# Side-chain substitutions in a nanobody against a hydrogenase expression/formation protein

The target is a hydrogenase expression/formation protein from Alphaproteobacteria.

Target sequence: MQSDDPFLQALLAELRMLLAQLLESGESGQIDLLRLPMAPAQTEALRALLGQGEIVITLEAEGPSRIEETRLSGVWWVEHHDRAGHLVARLLEVAAVPEIVPAAAPDIGASLGVLSGEDAGKAET

Starting nanobody (the binder), numbered sequentially along the chain: QVQLVESGGGLVQAGGSLRLSCAASGFSISNRFMYWYRQAPGKEREWVAAINPGGDYIEYADSVKGRFTISRDNAKNTVYLQMNSLKPEDTAVYYCYVTPRGGYWGQGTQVTVSA

Every structure and every effect of a substitution described here is a computed prediction, and none has been measured.

## 1. Y35G, Y97R, P100S, G102D

The parent, meaning the best design so far, is initially the starting nanobody. Its Y35 (CDR1) hydrogen-bonds to target E14. In CDR3, Y97 packs against target L36, P100 grazes target Q30, and the backbone of G102 hydrogen-bonds to target R35.

The mutant's predicted interaction is far weaker than the parent's, and the parent stays. No reliable pose emerges. Losing two aromatic contacts could be responsible, but the four substitutions cannot be judged separately.

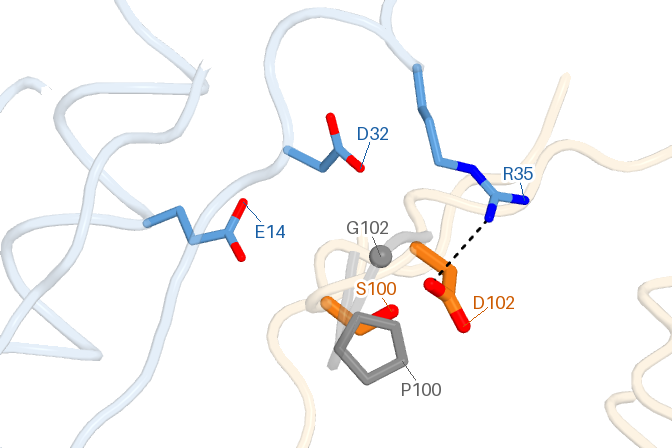
P100S and G102D with target E14, D32 and R35; old side chains are gray, new ones orange and target residues blue. Dashes in these pictures mark polar contacts in a single prediction; the discussion ignores those that don't recur across predictions.

## 2. F33M, M34L, Y57F, T99H

In CDR1, F33 rests on the target's helical A13, E14 and M17, while M34 has no steady target contact. Y57 (CDR2) packs on target A13 and hydrogen-bonds to the backbone of target Q9. T99 (CDR3) both packs against and hydrogen-bonds to target E14.

Predicted binding is weaker, so the parent is kept. M33 now touches target A10, E14 and M17; F57 covers target Q9, A10 and A13; and H99 meets target E14, I31 and L36. L34 stays out of contact. Binder E59 loses its packing on target A10, and hydrogen bonds disappear at 57, at 99 and between binder W105 and the target R35 backbone. The added packing may not repay these losses.

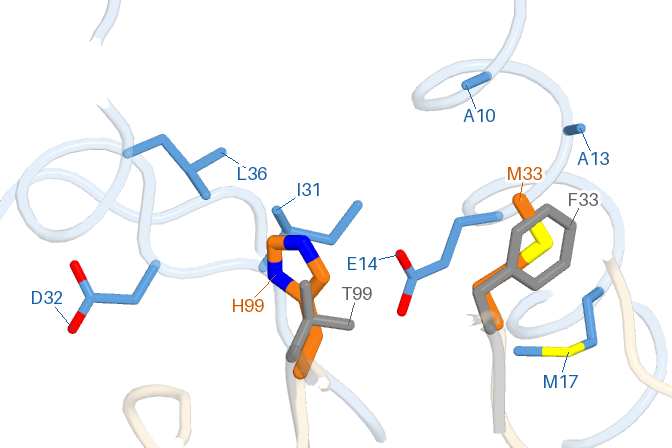
F33M and T99H with target A10, A13, E14, M17, I31, D32 and L36.

## 3. T99Y

Binder T99, whose small hydroxyl-bearing side chain bonds to target E14, becomes tyrosine.

This is expected to weaken the complex greatly and is not kept. The mutant finds no dependable pose. Tyrosine also offers a hydroxyl, but on a long, rigid ring that probably does not fit here.

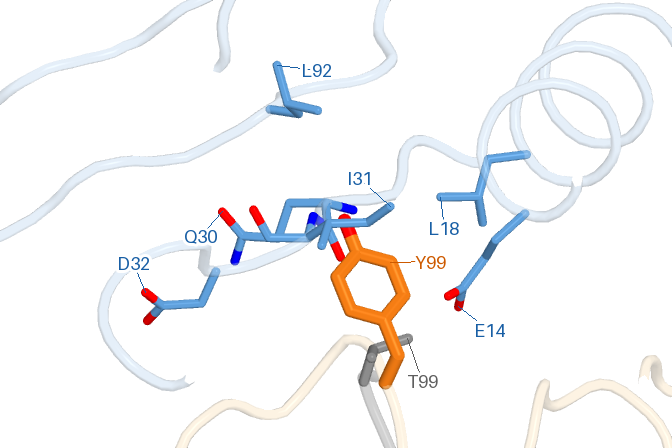
T99Y, overlaid on the parent's pose, with target E14, L18, Q30, I31, D32 and L92.

## 4. Y35L

Leucine replaces binder Y35, another hydrogen-bond partner of target E14.

Predicted affinity falls sharply relative to the parent, which stays. No convincing pose is found. Leucine is shorter and cannot donate a side-chain hydrogen bond, so it likely leaves the target's carboxylate poorly satisfied.

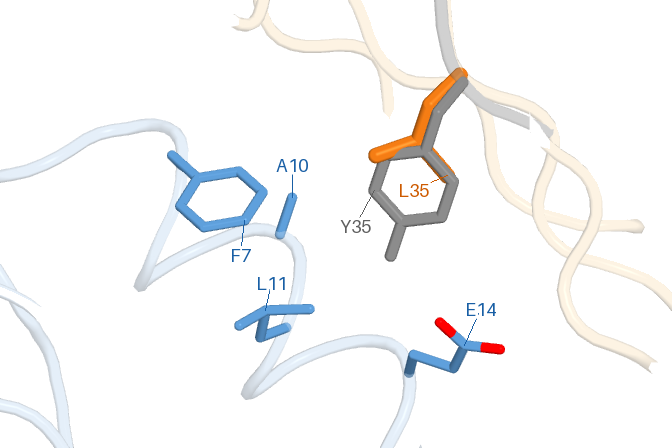
Y35L, overlaid on the parent's pose, with target F7, A10, L11 and E14.

## 5. F33M, Y57M, E59V, Y97W

Binder F33, Y57 and E59 (CDR2) together cover the target helix from Q9 to M17, with E59 on target A10. Binder Y97 lies against target L36.

The mutant is predicted to bind the target less well, and the parent stays. M33 adds target A10 to the old contacts, M57 packs on target Q9 and A13, V59 reaches target P6, and W97 keeps target L36. The hydrogen bonds from binder 57 and W105 are gone. These losses, or the exchange of two rings for flexible chains, may explain the decline.

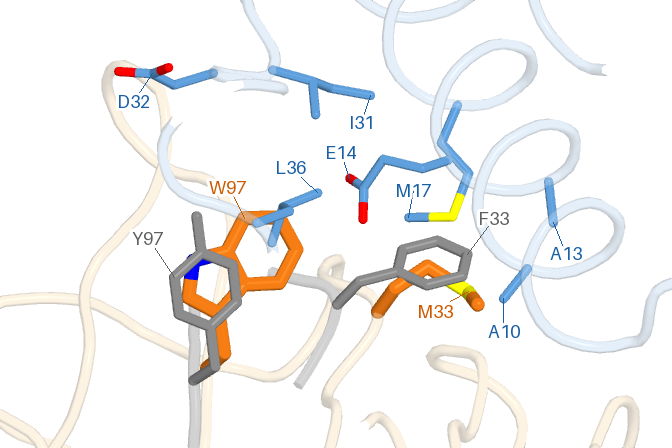
F33M and Y97W with target A10, A13, E14, M17, I31, D32 and L36.

## 6. Y57I

Binder Y57, which lies on target A13 and bonds to the target Q9 backbone, becomes isoleucine.

The computed outcome is a large loss of binding, with no credible pose, so the parent stays. Phenylalanine and methionine also lack the hydroxyl, yet mutants carrying them still dock. The likelier problem is isoleucine's short, β-branched shape.

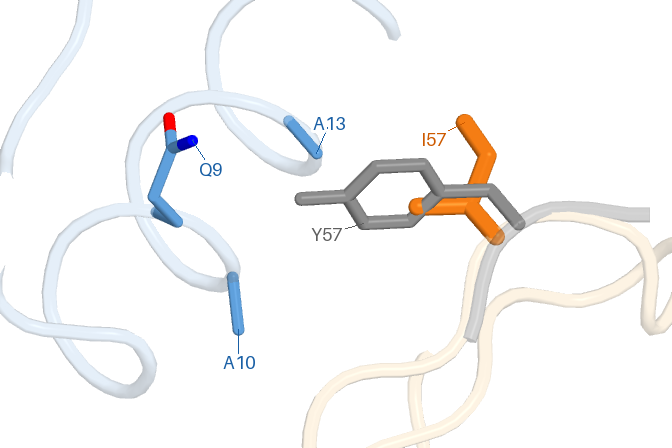
Y57I with target Q9, A10 and A13.

## 7. T99K

Lysine replaces binder T99, putting a positive charge where threonine bonds to the acidic target E14.

The modelled interaction loses much of its strength, and the parent is retained. No pose can be trusted. A salt bridge looks plausible on paper, but lysine may be too long to place its charge usefully.

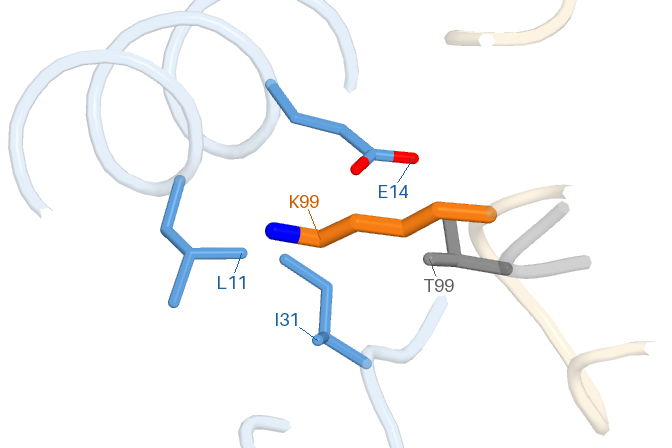
T99K, overlaid on the parent's pose, with target L11, E14 and I31.

## 8. N31D, Y35H, Y97L, G102F

Binder N31 (CDR1) brushes target M17 and Q21. Binder Y35 bonds to target E14, Y97 packs on target L36, and the G102 backbone bonds to target R35.

Predicted binding is far weaker, and the parent stays. The mutant has no well-defined pose. Mutant 4 makes the loss of Y35 a suspect, although any of the four substitutions could contribute.

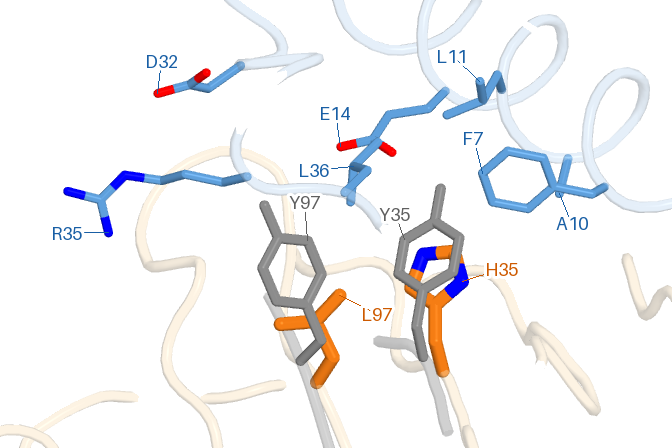
Y35H and Y97L with target F7, A10, L11, E14, D32, R35 and L36.

## 9. N52D, G55S, Y57F, T99S

Binder N52 and G55, both in CDR2, have no steady target contacts. Binder Y57 touches target Q9 and A13, and T99 bonds to and packs on target E14.

These substitutions are expected to strengthen the complex, and the mutant becomes the parent with all four. F57 gives up the hydrogen bond and packs on target A10 and A13, while binder E59 leaves A10. S99 keeps the bond to target E14, and D52 and S55 remain out of contact. A flat ring suits an alanine-rich helix face, and serine supplies a hydroxyl with little bulk, but no one substitution can be credited.

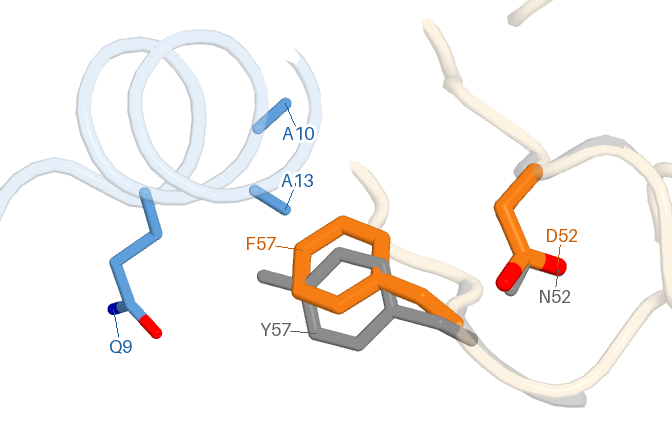
Y57F and N52D with target Q9, A10 and A13.

## 10. F33M

Methionine replaces binder F33, the ring over target A13, E14 and M17, this time alone.

Predicted affinity decreases, so the parent stays. M33 keeps those contacts and adds target A10, and binder F57 gains target Q9, but W105 loses its bond to the target R35 backbone. Touching more residues need not mean fitting better: the rigid ring probably complements the helix more closely.

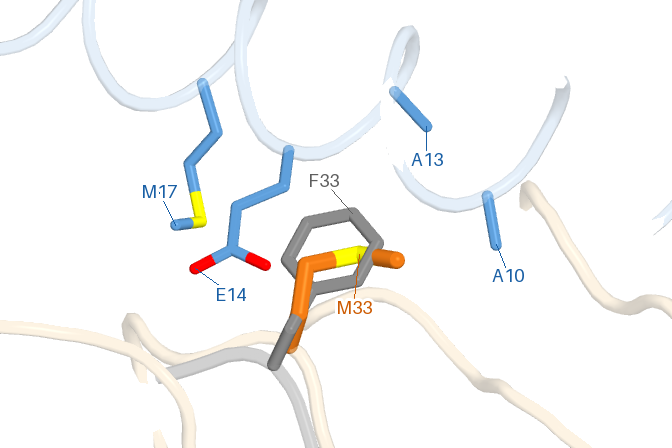
F33M with target A10, A13, E14 and M17.

## 11. P100Y

Binder P100, a CDR3 residue that only grazes target Q30, becomes tyrosine.

The target is predicted to be bound far better, and this mutant becomes the parent. The contacts do not explain why. Y100 makes no steady target contact, and hydrogen bonds are lost from binder S99 to target E14 and from binder R101 to the target S28 backbone. Removing proline's backbone constraint may let CDR3 settle more favorably.

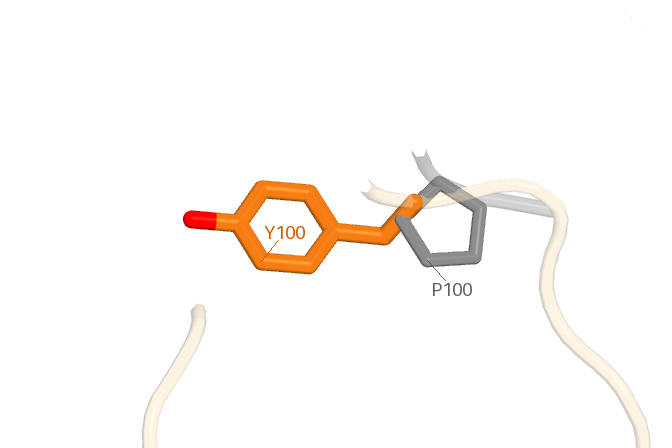
P100Y, with no target residue close enough to be drawn.

## 12. D52N, F57Y, S99T, Y100P

Four binder positions revert to their starting residues. In the parent, F57 packs on target Q9, A10 and A13, S99 lightly touches target E14, Q30 and I31, and D52 and Y100 have no steady contacts.

The predicted outcome is a large loss of binding, and the parent stays. Y57 and T99 recover their hydrogen bonds and E59 returns to target A10, while N52 and P100 make no steady contact. Extra hydrogen bonds are thus a poor guide here. The mutant differs from the start only by G55S, which seems unable to sustain the gains alone.

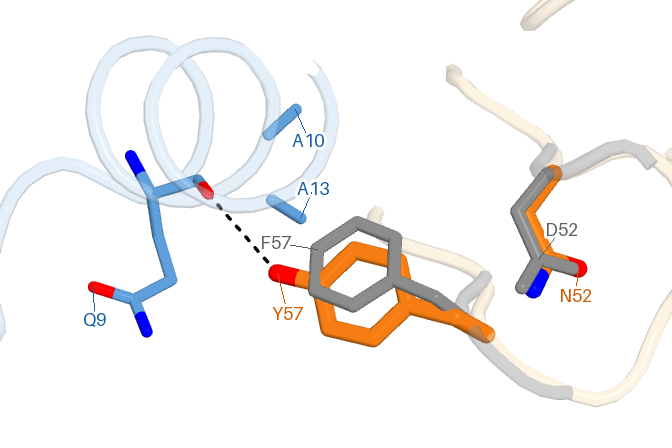
F57Y and D52N with target Q9, A10 and A13.

## 13. S99R

Arginine replaces binder S99, which barely reaches target E14, Q30 and I31.

The modelled interaction loses strength, and the parent is kept. R99 does form a salt bridge with target E14 and packs on target E14 and I31. However, the backbone hydrogen bonds from binder N31 to target Q21 and from binder G102 to target R35 disappear. Accommodating the long side chain probably displaces other parts of the interface.

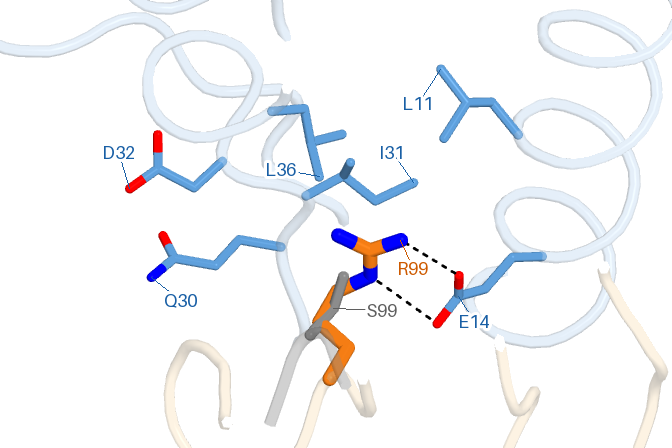
S99R with target L11, E14, Q30, I31, D32 and L36.

## 14. P53F

Binder P53, in CDR2, packs on target M17 and is changed to phenylalanine.

Computed binding is weaker, so the parent stays. F53 still packs on target M17 and gains no new partner. The contacts leave the loss unexplained, though proline may help hold the loop's shape.

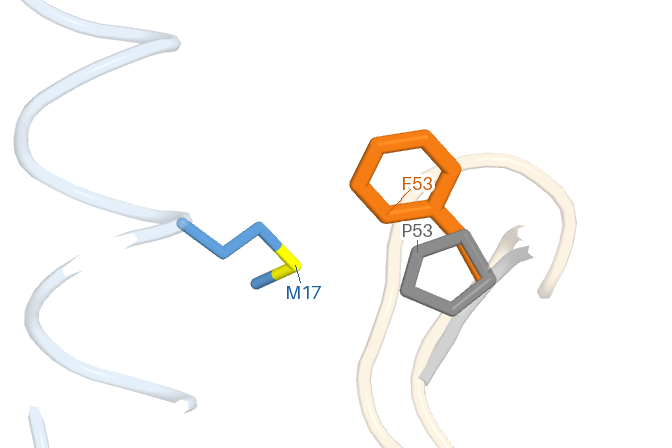
P53F with target M17.

## 15. F33I, P53L, E59L, Y97V

Binder F33 covers target A13, E14 and M17, and P53 also meets M17. Binder E59 skims target P6, and Y97 packs on target R35 and L36.

This set is expected to weaken the complex severely and is dropped. No reliable pose remains. All four new residues are hydrophobic, but aliphatic chains may not reproduce the shapes of the rings they replace. Their individual effects are unresolved.

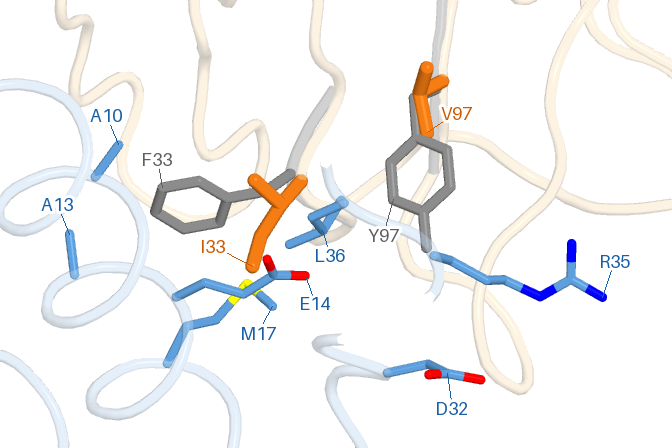
F33I and Y97V, overlaid on the parent's pose, with target A10, A13, E14, M17, D32, R35 and L36.

## 16. F33M, P53G, D56G, S99H

Binder F33 and P53 share target M17, D56 (CDR2) has no steady contact, and S99 sits lightly against target E14, Q30 and I31.

Predicted affinity declines, and the parent stands. M33 packs only on target A13 and E14, G53 scarcely reaches target M17, and G56 remains out of contact. H99 packs on target E14, I31 and L36. Uncovering M17 is a plausible cost, although F33M is already unfavorable alone.

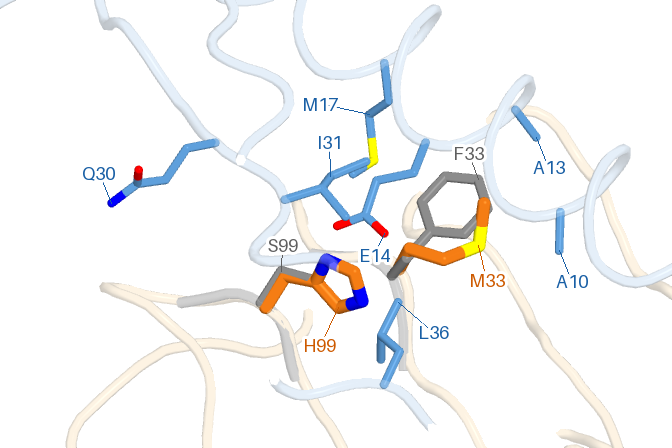
F33M and S99H with target A10, A13, E14, M17, Q30, I31 and L36.

## What the target wants

The best design is mutant 11, carrying N52D, G55S, Y57F, T99S and P100Y. It has a confidently modelled interface and is predicted to bind far better than the start.

Final sequence: QVQLVESGGGLVQAGGSLRLSCAASGFSISNRFMYWYRQAPGKEREWVAAIDPGSDFIEYADSVKGRFTISRDNAKNTVYLQMNSLKPEDTAVYYCYVSYRGGYWGQGTQVTVSA

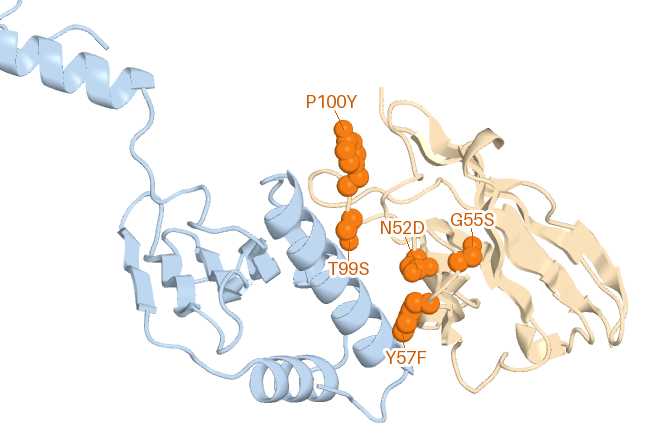
The final complex, with the target pale blue, the binder pale orange and side chains that differ from the start as orange spheres.

The predictions favor rings along the target helix: binder F57 on target Q9, A10 and A13, F33 on target A13, E14 and M17, and compact P53 on target M17. Target E14 takes a hydrogen bond from binder Y35, and the backbone of binder N31 bonds to target Q21.

A second patch places binder Y97 on target R35 and L36, with the G102 backbone bonded to R35. Framework residues, never varied here, complete the interface: binder Y37, R45 and W105 pack on target P37, Y37 also on target F7, and W47 on target P6 and F7.

At binder position 99, the predictions favor a small serine or threonine over tyrosine, lysine or arginine, even when a salt bridge forms. At 100 they strongly favor tyrosine over proline, despite its lack of steady target contact. They argue against methionine at 33, leucine at 35, phenylalanine at 53 and isoleucine at 57, and against trading a close fit for additional contacts.